The target was an NAD(P)-binding protein from leotiomyceta.

Target sequence: MGSKLWCIVGSSRGIGLEFVRQLLARGDQVIAAVRDPMSASELWQLTANSNRPGACEIHQCDVKSEQSIHAFATRMRQVLRHGIDYLVLNAGVLNYPNRATEISYSDFAHHLHTNTIGPIITAQRLLATGLPIGTIIFMSSDSGSALSFRDFEDGFGAYAASKAALNQMLRHMAAELRRKSSPTVILAMHPGEVSTDMADISTGWDIEGILTAQESVEAMLRVIPTKTIEHSGTFWTWEGKEHPW

Starting minibinder sequence: SMSIEELNEHLSKELKKLKKALKDSDDKEAKVARNKIDYLANSGVKEPAVAQSDDKDIKQEIKDILETYEKLK

Co-folded model of the target and the binder:
């Protein structure tokens, strides 16, 4: 399989940074988009470790800022010659606990802006540039599955709502693209319960199956390339299992 | 949306890091500092950010250090 270009939005830490690490190690090209490039120290170290000039380019994109998203999309149109093979929308927040009966207006809005609005509008603006995009992967969560609701998972109300809203929007995006005969594939991925996401969370139940970022990304990199246009608008786990909405 | 003052402060800090890394023969830190300088120099879509700076001493220092870095690669 030849070299691919991946754009990782939300790549300064955790799962996003690990995508960059593994993709560079296997010879792919990476656009790493982060809110604040000057403070993304680990990402700069990864680019310095690469033997291939230009294999990783760091760009500013704040998914909570419409102006930042538009500037990022404009810059991608200006600098990319052949488009994007894989676009990973990984930016997100989880302020635990975020209970439905307790969350402040501002913190609920913060979850929605970062986890729903930002990723959707970033994908939309990149599509609007006319650059070819092969597959768009929205980093979602099984917590956002309406069908698989688990009433014992206390503290994830707003987070789950933000991922459910993301899930519904990306399904509409997939259907709209298919009606236009676009070849772009839209996927939602659940990365598992990843230790970097869970580091500061104390729940009232045992969270099972916690993964390292390395394990999650390794698995997702096996799953993502197997998906084709026939899978557009579907939801997958890091294990490669289709997940209910 | 970095102000000119913020840009000049970042450039000055990274130039100091590049000079130190070159003096210490720390190739990785020199590459990191150089890559950040390149990012800062190209932060504007119409014109390089270095060209927008009104501090001519910083502009000249950037040029001198980058030339030194290229000779040592």
């Amino acid at each position: 399989m030849g070299s691919k270009l991946w754009c990782i939005v939300g790549s300064s830490r955790g799962i996003g940074l690990e995508f960059v690490r593994q993709l560079l190690a296997r010879g792919d090209q990476v656009i790493a988009a982060v809110r604040d490039p000057m403070s993304a120290s680990e990402l700069w170290q990864l680019t310095a470790n690469s033997n291939r000039p230009g294999a990783c380019e760091i760009h500013q994109c704040d998914v909570k800022s419409e102006q930042s998203i538009h500037a990022f999309a404009t810059r991608m149109r200006q600098v990319l010659r052949h488009g994007i093979d894989y676009l990973v929308l990984n930016a997100g927040v989880l302020n635990y606990p975020n209970r439905a009966t307790e969350i402040s207006y501002s913190d609920f809005a913060h979850h929605l802006h970062t986890n729903t609005i930002g990723p959707i509008i970033t994908a939309q603006r990149l599509l609007a540039t006319g650059l070819p995009i092969g597959t768009i992967i929205f980093m979602s969560s099984d917590s956002g599955s309406a069908l698989s609701f688990r009433d014992f998972e206390d503290g994830f109300g707003a987070y789950a709502a933000s991922k459910a809203a993301l899930n519904q929007m990306l399904r509409h995006m997939a259907a709209e693209l298919r009606r236009k005969s676009s070849p772009t594939v839209i996927l939602a991925m659940h990365p598992g319960e990843v230790s970097t996401d869970m580091a500061d969370i104390s729940t009232g139940w045992d969270i099972e199956g916690i993964l390292t970022a390395q394990e999650s990304v390794e698995a997702m990199l096996r799953v993502i390339p197997t998906k084709t246009i026939e899978h557009s608008g579907t939801f997958w786990t890091w294990e490669g299992k289709e997940h209910p909405w | 949306s970095m102000s000119i003052e913020e840009l000049n402060e970042h450039l000055s800090k990274e130039l100091k890091k590049l000079k130190k890394a070159l003096k210490d023969s720390d190739d990785k830190e020199a590459k990191v500092a150089r890559n950040k300088i390149d990012y800062l120099a190209n932060s504007g879509v119409k014109e390089p950010a270095v060209a927008q700076s009104d501090d001519k001493d910083i502009k000249q220092e950037i040029k001198d250090i980058l030339e030194t870095y290229e000779k040592l690669k």

All structures and changes in binding described here were predicted by computation, and none was observed experimentally.

## Step 1: K28H/D54T

The binder substitutions K28H/D54T were predicted to be advantageous and became the running best. Lys28, in the binder's second helix, had formed a hydrogen bond with target Asn49. His28 kept that bond, added one to target Gln45, and rested against Gln45 and Ala48. An imidazole ring offers both polar atoms and a flat face, which may suit this partly polar stretch of target helix. Elsewhere, binder Asn35 gained a hydrogen bond to target Thr47, and binder Glu14 drew away from target Met38. Loop position 54 had no lasting contact with the target as either residue, so His28 was the likelier contributor, although it was not tested alone.

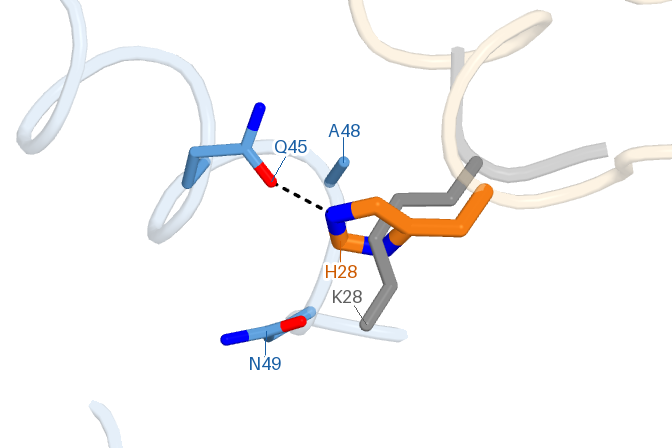
The K28H site with target Gln45, Ala48 and Asn49, showing the old side chain in gray, the new one in orange and target residues in blue. Here and below, any dashes link polar atoms that lie close in one sampled model; some don't hold up in repeat predictions, and the text doesn't count them.

## Step 2: K31I/Y39F

Predicted affinity fell with K31I/Y39F, and the running best was kept. Both sites lay in the binder's second helix. Ile31 sat against target Ala48 as Lys31 had, and Phe39 covered target Pro37, Met38 and Trp44 as Tyr39 had. However, binder Val32 lost its contact with target Gln45, and the Asn35 bond to target Thr47 disappeared. Removing the lysine amine and the tyrosine hydroxyl may have subtly changed how the helix was seated, but their effects could not be separated.

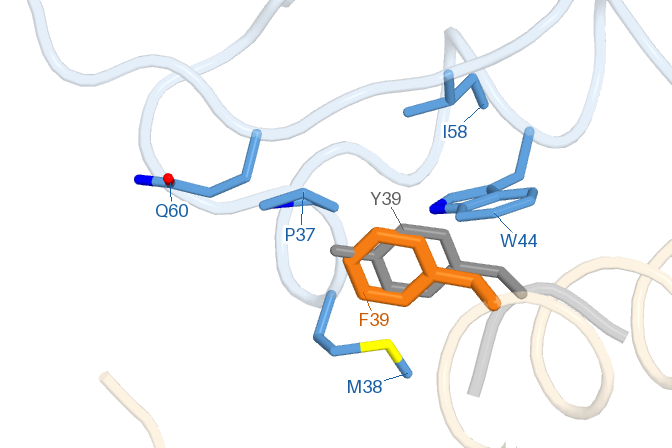
The Y39F site with target Pro37, Met38, Trp44, Ile58 and Gln60.

## Step 3: K31N/V32L

K31N/V32L was predicted to be severely damaging and was discarded. Binder Asn31 still touched target Ala48, while the neighbouring position 32 changed partners, from target Gln45 with valine to Trp44 and Ala48 with leucine. These contacts did not readily explain so large a loss. The longer leucine may have fitted poorly between the helices, or asparagine may have lacked the reach of lysine.

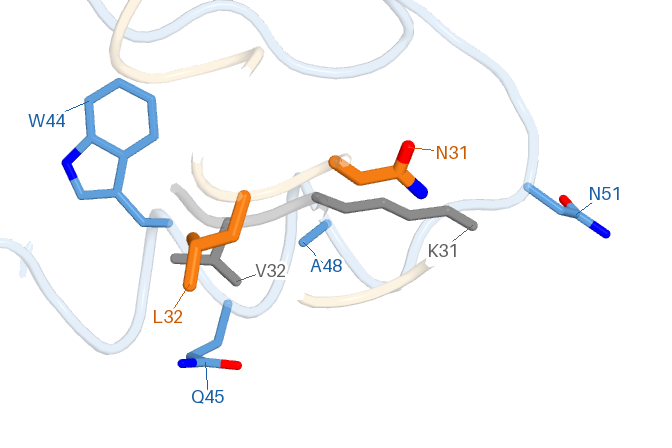
The V32L and K31N sites with target Trp44, Gln45, Ala48 and Asn51.

## Step 4: N8H/K56P/E67V

With N8H/K56P/E67V, predicted affinity rose, and all three substitutions entered the running best. Position 8 lay in the binder's first helix, and positions 56 and 67 in its fourth. None engaged the target consistently before or after, so the contacts did not account for the gain. An indirect effect on the fold was possible, since proline is often well accommodated at the start of a helix, where position 56 sat.

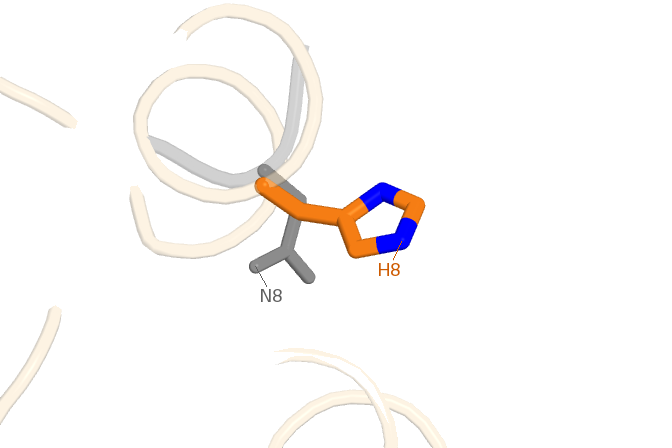
The N8H site, with no target residue near enough to be shown.

## Step 5: N42T/Q52R/D55H

N42T/Q52R/D55H was predicted to be tolerated but brought no advantage, and it was not carried forward. Binder positions 42 and 55 lay in loops and position 52 in the third helix. Neither the old nor the new side chains held a contact with the target, which probably explained why even a shift toward positive charge mattered little.

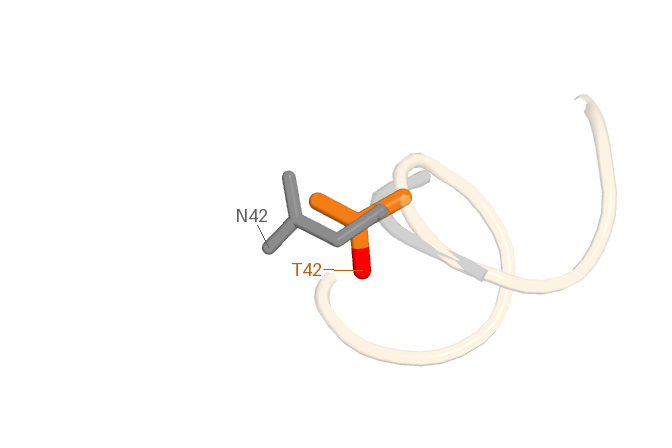
The N42T site, which had no target residue close enough to draw.

## Step 6: H10D/E29V/Y39F

Predicted affinity dropped sharply with H10D/E29V/Y39F, leaving the running best in place. His10, in the binder's first helix, had lain against target Met38. Binder Glu29 had grazed target Gln45, and Tyr39 had covered target Pro37, Met38 and Trp44. The variant could not be placed reliably on the target, so its new contacts were unknown. A short, charged aspartate would be a poor partner for methionine, and valine cannot hydrogen-bond through its side chain. Y39F had left the complex intact in step 2, suggesting that it was not the sole cause.

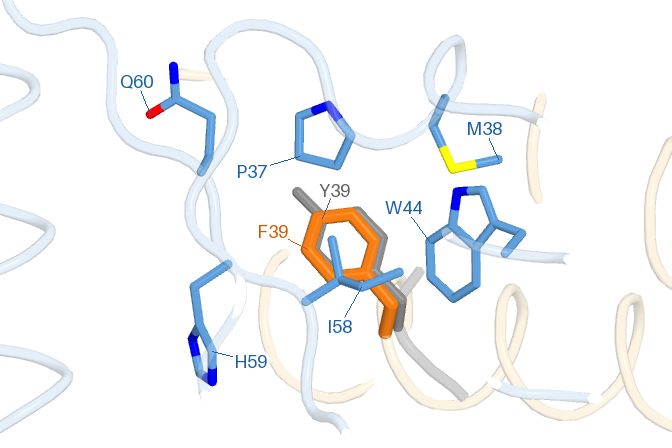
The Y39F site with target Pro37, Met38, Trp44, Ile58, His59 and Gln60.

## Step 7: E14D/K36Y

E14D/K36Y was rejected as strongly damaging to predicted binding. Glu14, in the binder's first helix, had made only marginal contact with target Met38, whereas Lys36, in the second, had nestled against both Met38 and Trp44. No dependable bound arrangement emerged for the variant. Lysine can lay its flexible carbon chain along hydrophobic groups while keeping its charge in water, and a rigid tyrosine ring may not have fitted the same space. A contribution from Asp14 could not be excluded.

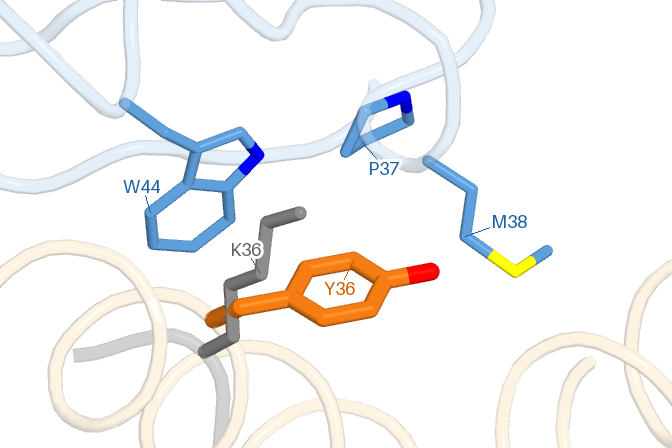
The K36Y site with target Pro37, Met38 and Trp44.

## Step 8: E29Y/V32Y/K36F

A large fall in predicted affinity followed E29Y/V32Y/K36F, and the running best stood. These substitutions put aromatic rings on successive turns of the binder's second helix. Previously, Glu29 had brushed target Gln45, Val32 had fitted against Gln45 and Ala48, and Lys36 had lain along Met38 and Trp44. The variant's position on the target was too uncertain for contacts to be assigned. The combined bulk plausibly kept the binder and target helices apart.

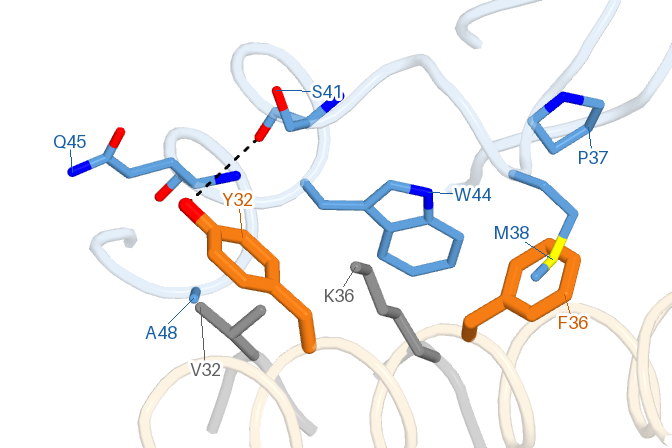
The V32Y and K36F sites with target Pro37, Met38, Ser41, Trp44, Gln45 and Ala48.

## Step 9: H10E/H28K

H10E/H28K, which restored the binder's original lysine at position 28, was predicted to be damaging and was not kept. Glu10 only skimmed target Met38, against which His10 had been well seated. Lys28 formed hydrogen bonds to target Gln45 and Asn49, as His28 had, but leaned on Gln45 instead of Ala48. The bond from binder Asn35 to target Thr47 was also lost. Because lysine could make the same hydrogen bonds here, any advantage of His28 may have come from its shape and its contact with Ala48. Weaker coverage of Met38 could equally have caused the decline.

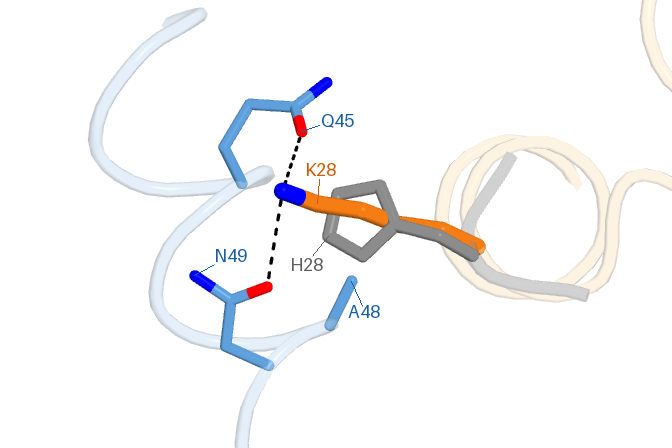
The H28K site with target Gln45, Ala48 and Asn49.

## Step 10: E29R/K31R/K36R

Predicted affinity fell steeply for E29R/K31R/K36R, which was set aside. In the running best, binder Lys31 lay against target Ala48 and hydrogen-bonded to the backbone of Ala48 and Ser50, where the target helix gave way to a loop. Binder Lys36 contacted target Met38 and Trp44, and Glu29 lightly touched Gln45. The variant had no well-defined binding mode. Arginine preserved the charge at positions 31 and 36, but its broad guanidinium group may have fitted poorly, and the charge reversal at position 29 may also have contributed.

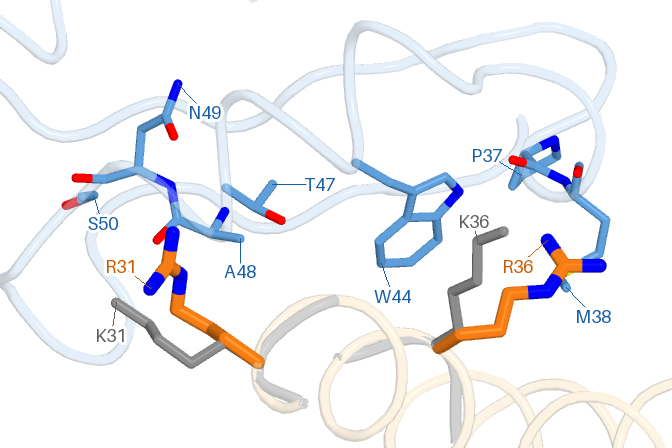
The K31R and K36R sites, with the variant overlaid on the earlier design's pose, beside target Pro37, Met38, Trp44, Thr47, Ala48, Asn49 and Ser50.

## Step 11: E29L/L40F

E29L/L40F was predicted to be highly damaging, so the running best was unchanged. Binder Glu29 had sat at the edge of target Gln45, and Leu40, late in the second helix, had pressed against target Met38. No trustworthy complex was obtained for the variant. Leucine offered no polar group to the Gln45 amide, and phenylalanine may have crowded Met38, though either explanation remained an inference.

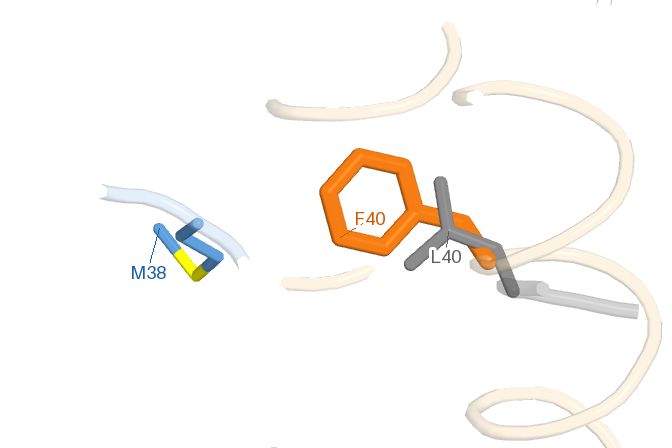
The L40F site with target Met38.

## Step 12: E29Q/K46A

E29Q/K46A raised predicted affinity and was adopted as the running best. Where binder Glu29 had made only glancing contact with target Gln45, Gln29 formed a hydrogen bond to it. Glutamine has nearly the shape of glutamate but is neutral and can donate as well as accept hydrogen bonds, making it a natural partner for another amide. Position 46, in the binder's third helix, had no persistent target contact as lysine or alanine, so Gln29 was the more plausible, though unproven, source of the gain. The improvement came despite loss of the bond between binder Asn35 and target Thr47.

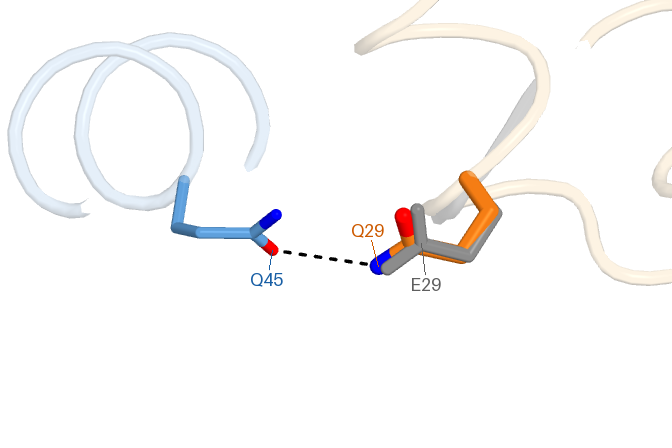
The E29Q site with target Gln45.

## Step 13: K31S/K36A

K31S/K36A caused a major drop in predicted affinity and was not retained. Both binder lysines were replaced by much shorter residues, and the variant found no convincing position on the target. Serine probably could not reach the backbone of target Ala48 and Ser50 as Lys31 had, while alanine lacked the chain that Lys36 had laid against Met38 and Trp44. Together with the earlier failures of bulkier residues, this suggested that both reach and slenderness mattered, although neither lysine was replaced alone.

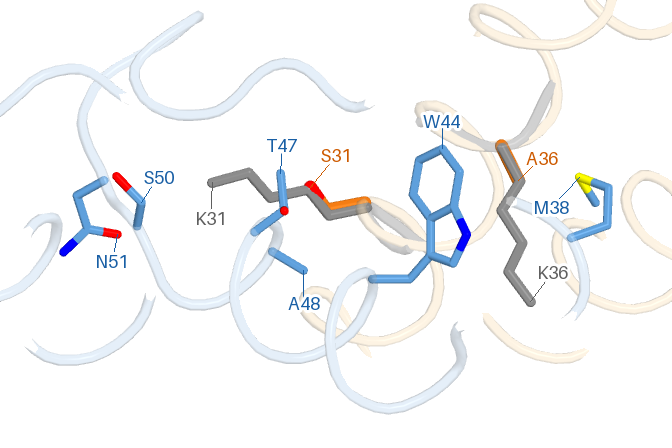
The K31S and K36A sites, with the variant superimposed on the earlier design's pose, beside target Met38, Trp44, Thr47, Ala48, Ser50 and Asn51.

## Step 14: G44N/Q52R

Predicted affinity was essentially unchanged by G44N/Q52R, and the running best was kept. Both positions lay in the binder's third helix. Gly44 had made no regular contact with the target, whereas Asn44 reached target Arg75, outside the main site. Position 52 again stayed clear of the target. The added peripheral contact thus brought no evident benefit.

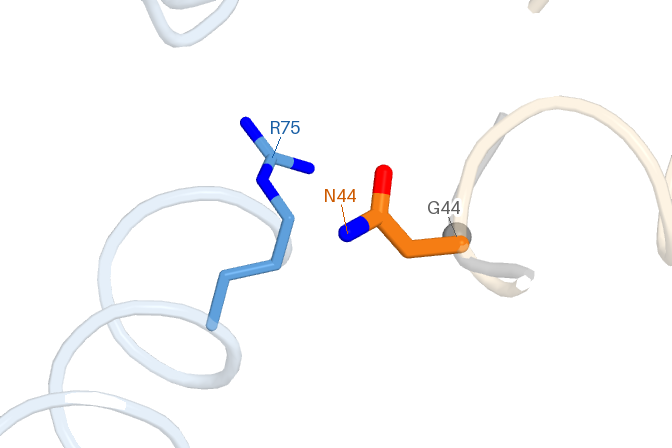
The G44N site with target Arg75.

## Step 15: R34K/D57T/L66K

R34K/D57T/L66K was predicted to be tolerated, without displacing the running best. Position 34 in the binder's second helix and positions 57 and 66 in its fourth formed no stable target contacts in either design. Elsewhere, binder Asn35 regained its hydrogen bond to target Thr47, while His28 lost its bond to target Asn49 and Lys36 slipped off target Met38. These changes may have offset one another.

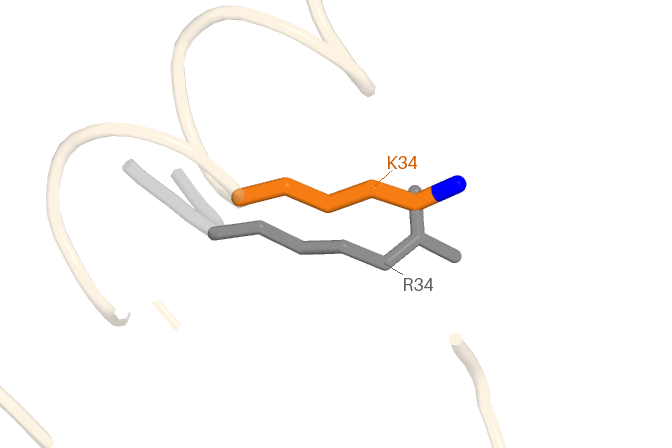
The R34K site, with no target residue within drawing range.

## Step 16: E14I/V32I

For E14I/V32I, predicted affinity fell, and neither substitution was carried forward. Binder Ile14 remained at the fringe of target Met38, as Glu14 had been. Ile32 met the same target residues as Val32, namely Trp44, Gln45 and Ala48, but the hydrogen bond from binder Gln29 to target Gln45 was lost. The extra carbon at position 32 may have nudged the helices out of alignment, consistent with the poor results of the variants carrying leucine or tyrosine there.

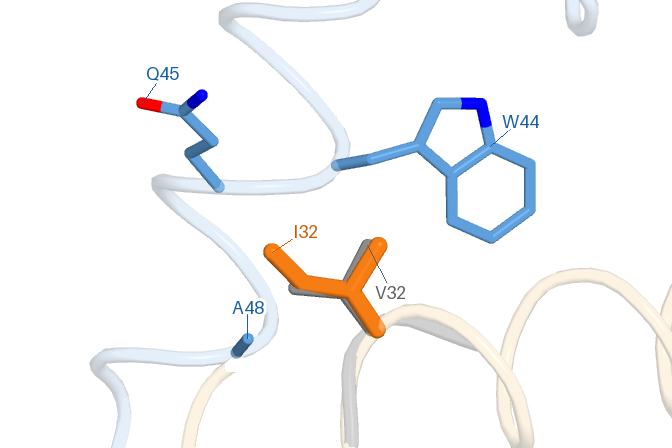
The V32I site with target Trp44, Gln45 and Ala48.

## Step 17: L7V/K17D

L7V/K17D was predicted to be neutral and was not adopted. Both positions lay in the binder's first helix and lacked sustained contact with the target before and after. This probably explained why a smaller hydrophobic residue and a charge reversal together had little effect.

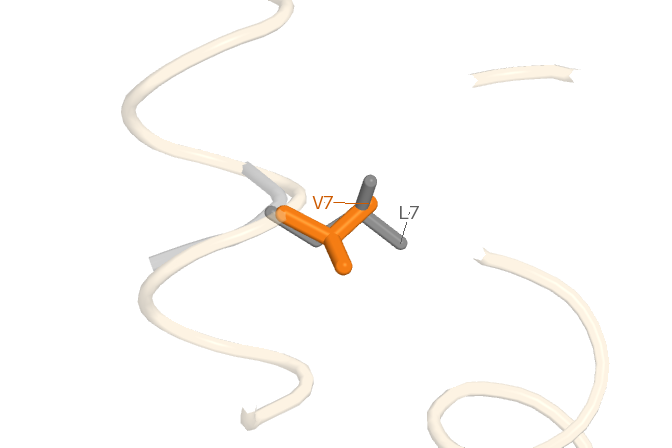
The L7V site, with no target residue close enough to appear.

## The final design and the target's preferences

The best design overall came from step 12 and carried N8H/K28H/E29Q/K46A/D54T/K56P/E67V. Its predicted affinity was far higher than that of the starting design, and its interface was modelled with confidence.

Final sequence: SMSIEELHEHLSKELKKLKKALKDSDDHQAKVARNKIDYLANSGVAEPAVAQSTDPDIKQEIKDILVTYEKLK

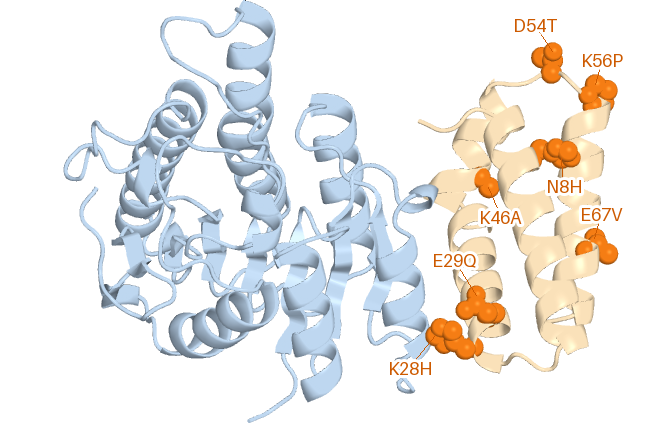
The whole final complex, with the target in pale blue, the binder in pale orange and side chains that differ from the start as orange spheres.

The predictions favored a binder whose second helix lay along the target from Pro37 to Ser50. At the hydrophobic end, binder Tyr39 covered target Pro37, Met38 and Trp44, while His10 and Leu40 flanked Met38, Asn35 rested on Trp44, and the slender chain of Lys36 spanned Met38 and Trp44. In the middle, a compact valine at binder position 32 fitted against target Trp44, Gln45 and Ala48. The polar end favored hydrogen-bonding side chains of suitable reach: His28 for target Gln45 and Asn49, Gln29 for Gln45, and Lys31 for the backbone of Ala48 and Ser50.

The predictions disfavored variants with larger residues at binder positions 32 or 40, acidic residues at 10, hydrophobic, aromatic or arginine side chains at 29, phenylalanine at 39, or any tested replacement of Lys31 or Lys36. Because every step combined substitutions, these preferences were inferred from patterns and not established residue by residue. Overall, the modelled interface benefited from preserving its close fit around target Met38 and Trp44 and refining the polar contacts around Gln45, rather than from added bulk.